Target, a bacterial GIY-YIG nuclease family protein: MFCVYAIESVAKKRVYIGHTNSIDNRLKYHNSGYVKSTSKDMPWRLVAVERIEGKDQARWIERSLKKSRGKRLKWMDKNRV

Starting nanobody, numbered sequentially along its chain: QVQLVESGGGLAQAGGSLRLSCAASGRISSDIFIAWFRQPPGKEREFVAAGAVNFKKAYYADSVKGRFTISRDNAKNTVYLQMNSLKPEDTAVYYCAAIPIFGVLSGRSSDYWGQGTQVTVSS

In silico complex, binder last:
Amino acid sequence: MFCVYAIESVAKKRVYIGHTNSIDNRLKYHNSGYVKSTSKDMPWRLVAVERIEGKDQARWIERSLKKSRGKRLKWMDKNRV
Amino acid sequence: QVQLVESGGGLAQAGGSLRLSCAASGRISSDIFIAWFRQPPGKEREFVAAGAVNFKKAYYADSVKGRFTISRDNAKNTVYLQMNSLKPEDTAVYYCAAIPIFGVLSGRSSDYWGQGTQVTVSS
């Protein structure tokens, strides 16, 4: 079981979209500085999550949300934690 | 549900030190960041430092790294900001905030903010 997630920087109000099979571990990973694309805006909080059964579907949804701010904002509002 | 009270602000000389306290009352989840923000005169509020029990890590704005240290006393439900090597640009109202790690987007969150404490650093 996978999920698509959005995290928001506490410091910078930046949003990052990803997918994972373990959201708690992934959030810890981001906040430990191991992800280069997110390490400069630590710390991060989880603001939205959607459960997705398949990895390929989760990757597709993530890509779609990265391409469109309008879709991303609607998705985040619908799936807010 | 939670109230935050900052204290320890005041007047300091450049190069000096101050320690701010943020005392929390009421119920606080272990799934929160306790953070310090500041608002310099005529500018927007900016991030200073944050810590969370869940990550056992402190985070700092680049402008304060090496000079400021965040720490906590969980028994007293209090977070501290030790400010060393103070500069006139550190002059601001300092705010403590409780920010849920598993929160909602800004403007709809139950973030809790203190009233602020003034820090003034003279040259």

None of these binders has been made or assayed, so every structure and outcome here is a computed prediction.

## Trial 1

Q: What do Y59E, I101D and D111T do to the starting nanobody, our first reference?

A: They bring a large predicted loss, so the reference, meaning the best design so far, stays. In it, binder Tyr59 lies against target Met42 and Pro43 and hydrogen-bonds to the Asn31 backbone. Binder Ile101 forms a backbone hydrogen bond with target Leu46, and binder Asp111 a salt bridge with target Arg45. The variant cannot be placed reliably, and any of these changes could be responsible.

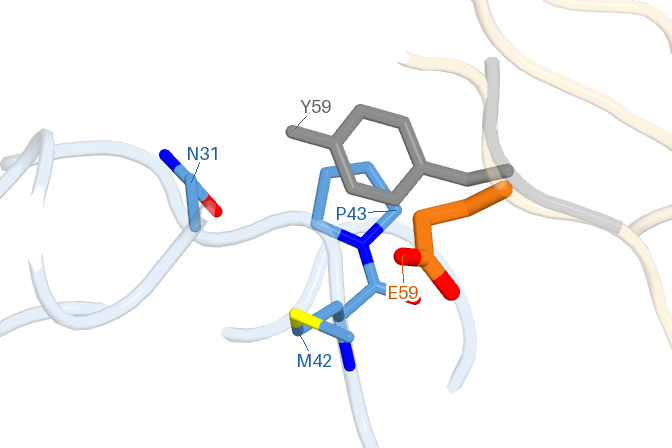
Y59E overlaid on the reference pose, with the old side chain gray, the new one orange, and target Asn31, Met42 and Pro43 blue. In every panel, a dashed line is a polar contact in that particular model; only those that persist from model to model count as bonds in the text.

## Trial 2

Q: How do the CDR3 mutations P100D and L105F fare?

A: They are predicted to impair binding greatly and are dropped. Binder Pro100 only grazes target Arg45, and binder Leu105 has no consistent partner, so contacts do not explain why the pose becomes uncertain. Replacing the rigid proline might loosen the loop.

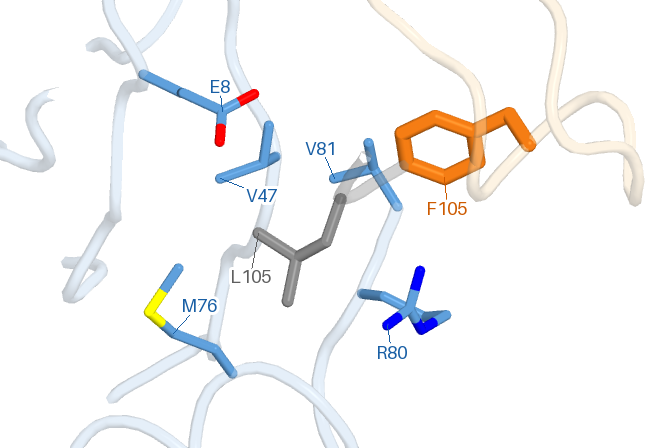
L105F overlaid on the reference pose, near target Val47, Met76 and Arg80.

## Trial 3

Q: What follows from F33Q, F55Y and I101L, one in each CDR?

A: A large predicted loss follows, with no dependable pose, and the reference holds. Binder Phe33 rests on target Val10, Pro43 and Trp44, and binder Phe55 on target Lys28 and Asn31. Tyrosine and leucine are conservative replacements, so polar glutamine on a nonpolar patch is the likeliest culprit, though it is not isolated.

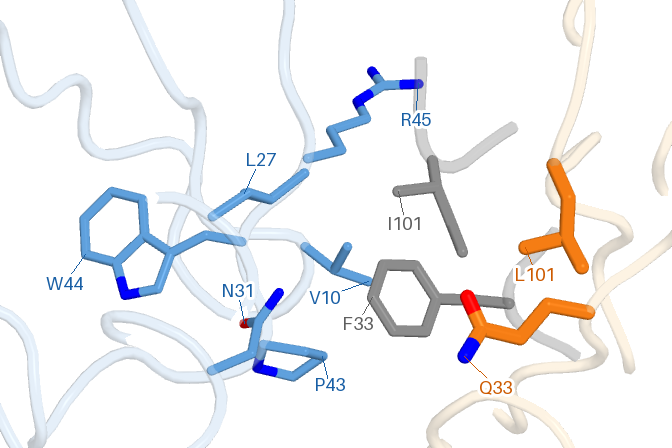
F33Q and I101L overlaid on the reference pose, with target Val10, Leu27, Pro43 and Trp44.

## Trial 4

Q: What happens with F33W and Y59I?

A: The pair is predicted to impair binding severely and is discarded. The binder's Phe33 and Tyr59 both touch target Pro43. Tryptophan may crowd that spot, while isoleucine lacks the hydroxyl to bond with the target's Asn31 backbone. With no trustworthy pose, these possibilities cannot be separated.

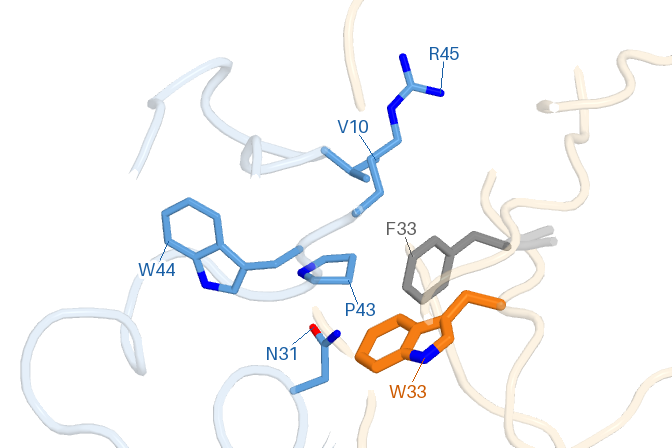
F33W beside target Val10, Pro43 and Trp44.

## Trial 5

Q: What is the effect of F102P alone?

A: It gives a large predicted loss and is not kept. Binder Phe102, in CDR3, covers target Leu27 on a helix and Leu46 on a strand. Proline offers far less nonpolar surface and constrains the backbone right beside binder Ile101, which bonds to that strand. Either effect could explain why no clear pose emerges.

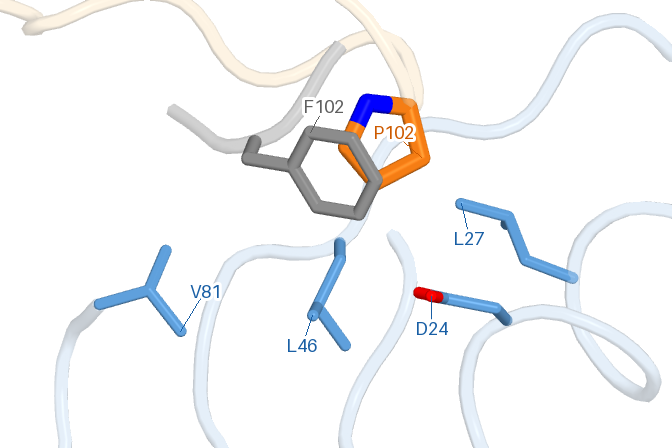
F102P overlaid on the reference pose, with target Asp24, Leu27 and Leu46.

## Trial 6

Q: How does F33R in CDR1 compare with the reference?

A: Binding is predicted to be much weaker, so the binder keeps Phe33. Arginine brings a charge to the nonpolar patch of target Val10, Pro43 and Trp44, close to the target's positive Arg45. The binder no longer settles convincingly, which suggests that this patch suits a hydrophobic side chain.

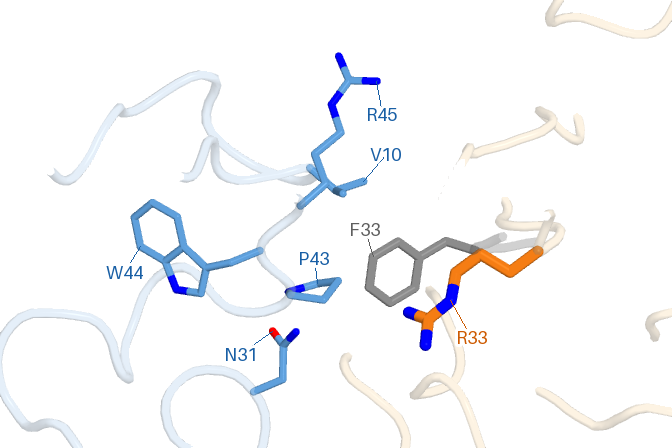
F33R overlaid on the reference pose, with target Val10, Pro43, Trp44 and Arg45.

## Trial 7

Q: What comes of combining F33W, F55L and I101N?

A: The result is a large predicted loss, and all three are set aside. The binder gains bulk over target Val10 and Pro43, loses a flat ring against target Lys28 and Asn31, and turns polar beside its backbone bond to target Leu46. The pose is unreliable, and no single mutation can be blamed.

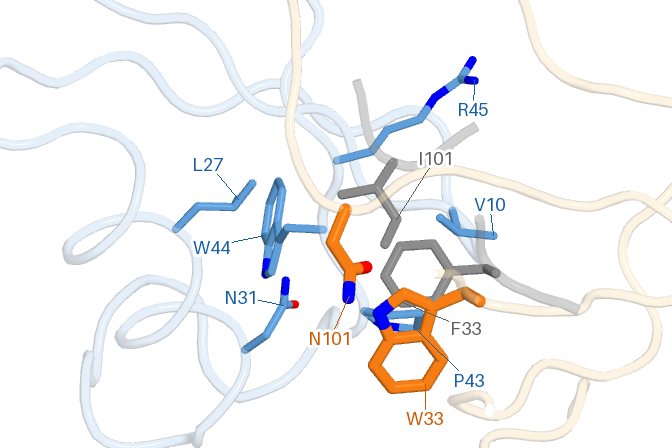
F33W and I101N with target Val10, Leu27, Pro43 and Trp44.

## Trial 8

Q: Where do Y59L, I101W and V104D lead?

A: They lead to a large predicted loss, leaving the reference unchanged. Leucine cannot supply binder Tyr59's side-chain bond to target Asn31, tryptophan may be too bulky near the target's Leu46 strand, and aspartate adds charge where binder Val104 brushes target Val81. Any of these might unsettle the pose, which is now uncertain.

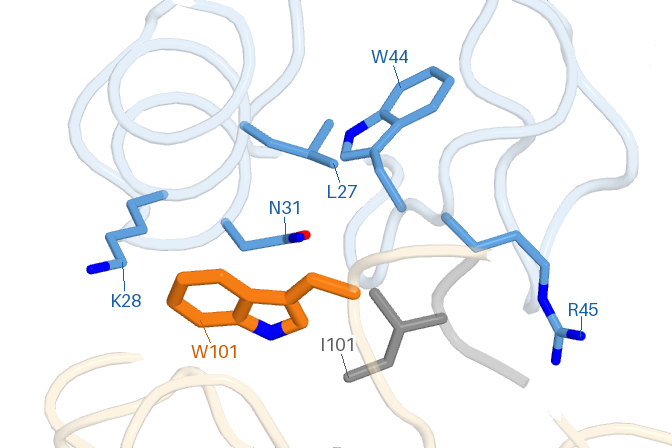
I101W among target Leu27, Lys28, Asn31 and Trp44.

## Trial 9

Q: What does F55V do by itself?

A: It is predicted to impair binding sharply and is dropped. The ring of binder Phe55, in CDR2, lies along Lys28 and Asn31 of the target helix. The variant has no well-defined placement, probably because short, branched valine cannot cover the same surface.

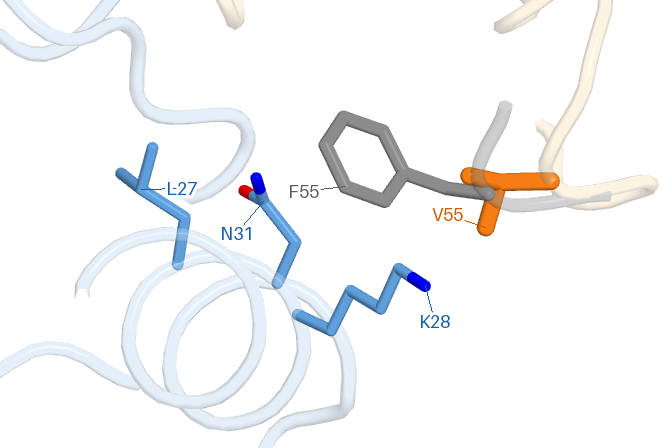
F55V next to target Leu27, Lys28 and Asn31.

## Trial 10

Q: How does the design respond to R108A in CDR3?

A: It suffers a large predicted loss, and the binder retains Arg108. That residue has no lasting contact with the target, so the interface does not explain the doubtful pose. Arginine may support the loop's shape or provide a favorable charge at a distance.

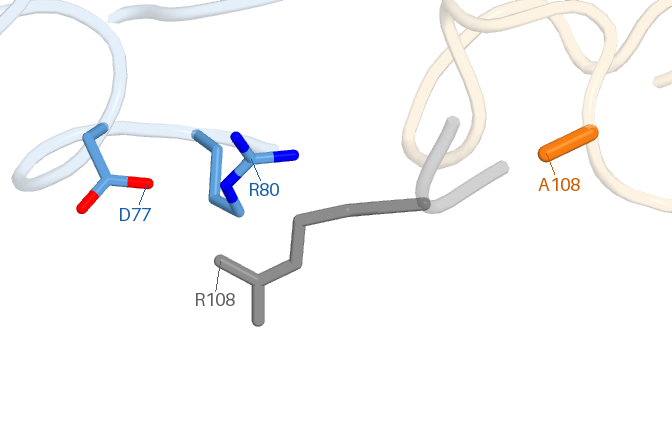
R108A overlaid on the reference pose, with target Asp77 and Arg80.

## Trial 11

Q: What about F55W, Y59R and L105F together?

A: These are predicted to impair binding heavily, and none is kept. Tryptophan enlarges the binder's ring at target Lys28 and Asn31, while flexible, charged arginine replaces its ring at target Met42 and Pro43. Binder Leu105 had no regular contact to lose. The CDR2 changes are plausible causes, but no credible pose is available to show it.

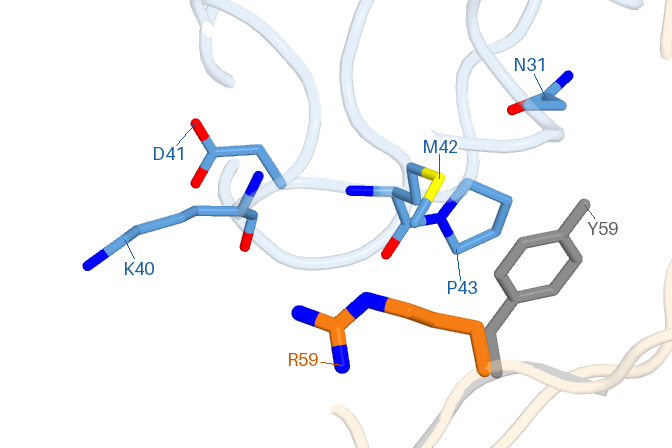
Y59R overlaid on the reference pose, near target Asn31, Asp41, Met42 and Pro43.

## Trial 12

Q: What results from K57S and G103A?

A: A large predicted loss results, and the reference stands. Binder Lys57 only skims target Asn31, Ser32 and Met42, as binder Gly103 does target Leu46 and Val81. Such light contacts hardly account for the uncertain pose. Glycine may allow a CDR3 conformation that alanine resists, though this pair does not isolate that effect.

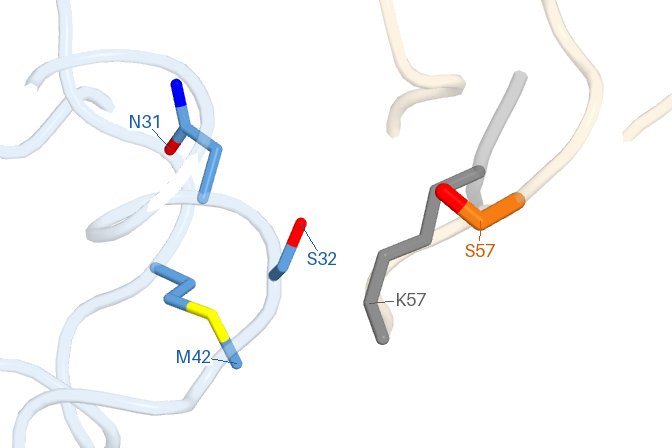
K57S overlaid on the reference pose, with target Asn31, Ser32 and Met42.

## Trial 13

Q: How does F33L fare alongside Y59I?

A: The pair gives a large predicted loss, with no firm placement, and is discarded. Leucine keeps the binder hydrophobic opposite target Val10 and Pro43, whereas isoleucine gives up binder Tyr59's ring and its bond to target Asn31. Y59I also appeared in trial 4, which makes it the stronger suspect without proving the case.

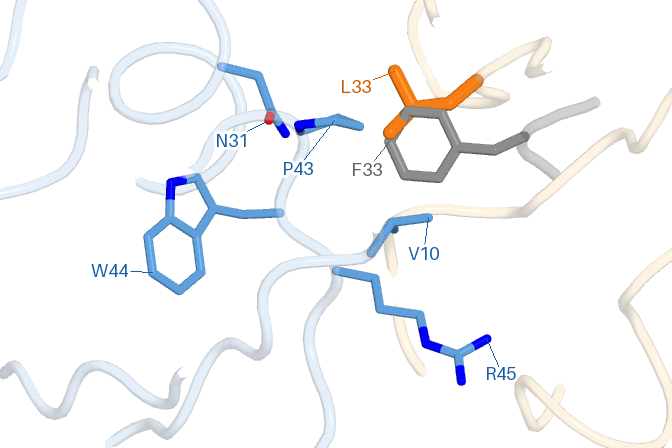
F33L beside target Val10, Pro43 and Trp44.

## Trial 14

Q: What do A50W and P100Y do?

A: They are predicted to impair binding markedly, so neither carries forward. Binder Ala50 sits just within reach of target Pro43, and binder Pro100 of target Arg45. Large rings could fill these gaps, but the lack of a reliable pose suggests instead that they crowd the interface or distort the loops.

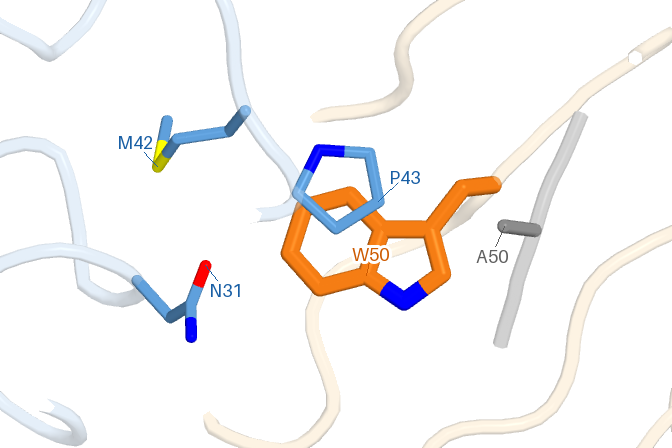
A50W near target Asn31, Met42 and Pro43.

## Trial 15

Q: What is the outcome of F55Y with V104A?

A: It is a predicted gain, and this variant becomes the reference. Binder Tyr55 preserves the ring's contact with target Lys28 and Asn31 and adds a hydrogen bond to Asn31. Binder Ala104 lightly touches target Arg45, Val47, Arg80 and Val81, where valine grazed only Val81. The new bond may help, but so may a closer fit of CDR3, and neither mutation was tried alone.

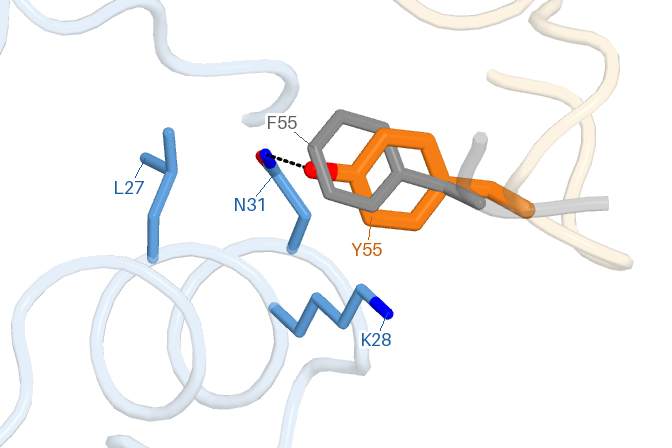
F55Y with target Leu27, Lys28 and Asn31.

## Trial 16

Q: What does L105R do to this reference?

A: It is predicted to improve binding and joins the reference. Binder Leu105, which had come to rest on target Val47 and Met76, gives way to an arginine that forms a salt bridge with Asp24 on the target helix. Binder Phe102 also gains contact with Asp24, and framework Phe37 with target Val10. Hydrogen bonds are lost from binder Tyr55 to target Asn31 and between the backbones of binder Gly103 and target Leu46. The charge pair and added packing apparently outweigh those losses.

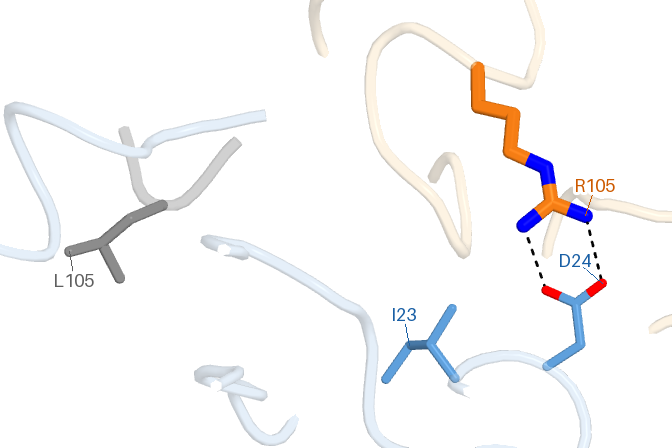
L105R near target Ile23 and Asp24, with the previous binder overlaid on the new pose.

## Trial 17

Q: What happens on adding F33L, A58T and I101L?

A: Together they yield a predicted gain and are all kept. Binder Leu33 touches target Val10 and Pro43, as phenylalanine did in the reference, so a ring seems unnecessary here. Binder Leu101 retains the backbone bond to target Leu46, but leans on target Arg45 where isoleucine leaned on Leu27. Binder position 58 has no stable contact before or after, although neighboring Lys57 now rests on target Ser32. Credit cannot be divided, but F33L and I101L each appeared in an earlier predicted loss, so the accompanying residues evidently matter.

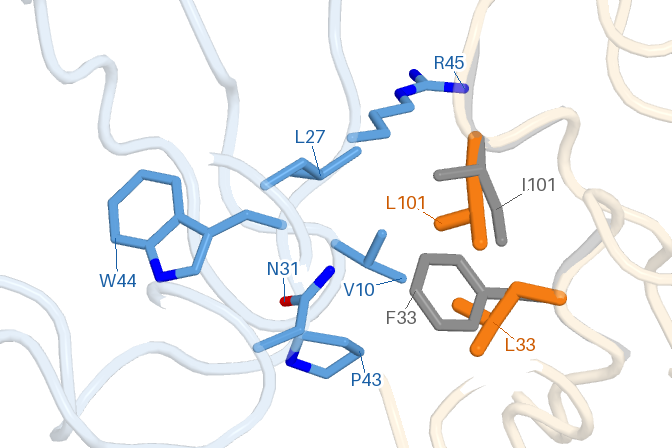
I101L and F33L with target Val10, Leu27, Pro43 and Arg45.

## What this target wants

The best design carries F33L, F55Y, A58T, I101L, V104A and L105R. It shows a large predicted gain over the start, with a confidently modelled interface.

Final sequence: QVQLVESGGGLAQAGGSLRLSCAASGRISSDILIAWFRQPPGKEREFVAAGAVNYKKTYYADSVKGRFTISRDNAKNTVYLQMNSLKPEDTAVYYCAAIPLFGARSGRSSDYWGQGTQVTVSS

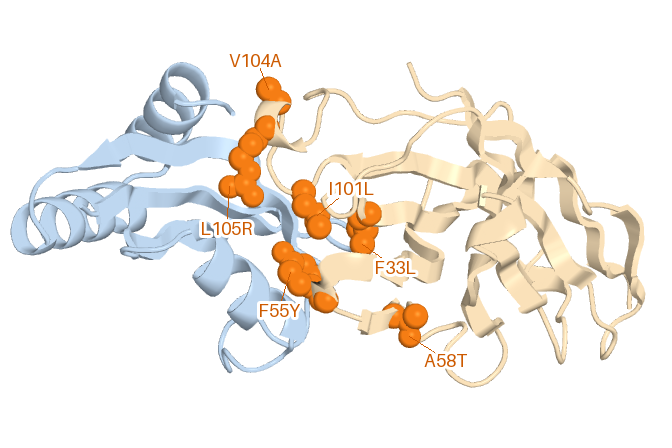
The final complex, with the target pale blue, the binder pale orange and the mutated side chains as orange spheres.

The predictions favor nonpolar cover for the target's Val10, Ala11 and Pro43, shared among binder Leu33, Phe37, Phe47 and Ile99. Along the target helix they favor aromatic rings: binder Phe102 against Asp24 and Leu27, and binder Tyr55 against Lys28 and Asn31. Binder Tyr59 adds a hydrogen bond to the target's Asn31 backbone while covering Met42 and Pro43.

In CDR3, they favor an aliphatic residue at binder position 101, with its backbone bonded to target Leu46. Two salt bridges complete the interface, from binder Arg105 to target Asp24 and from binder Asp111 to target Arg45.

The clearest things to avoid are the binder mutations that each gave a large predicted loss alone: F33R, F55V, F102P and R108A. The last shows that a residue can matter without steadily touching the target. The predictions also lean against replacing binder Tyr59 or Pro100, and against polar or very bulky side chains at positions 33 and 101, though most of that evidence comes from combined mutations.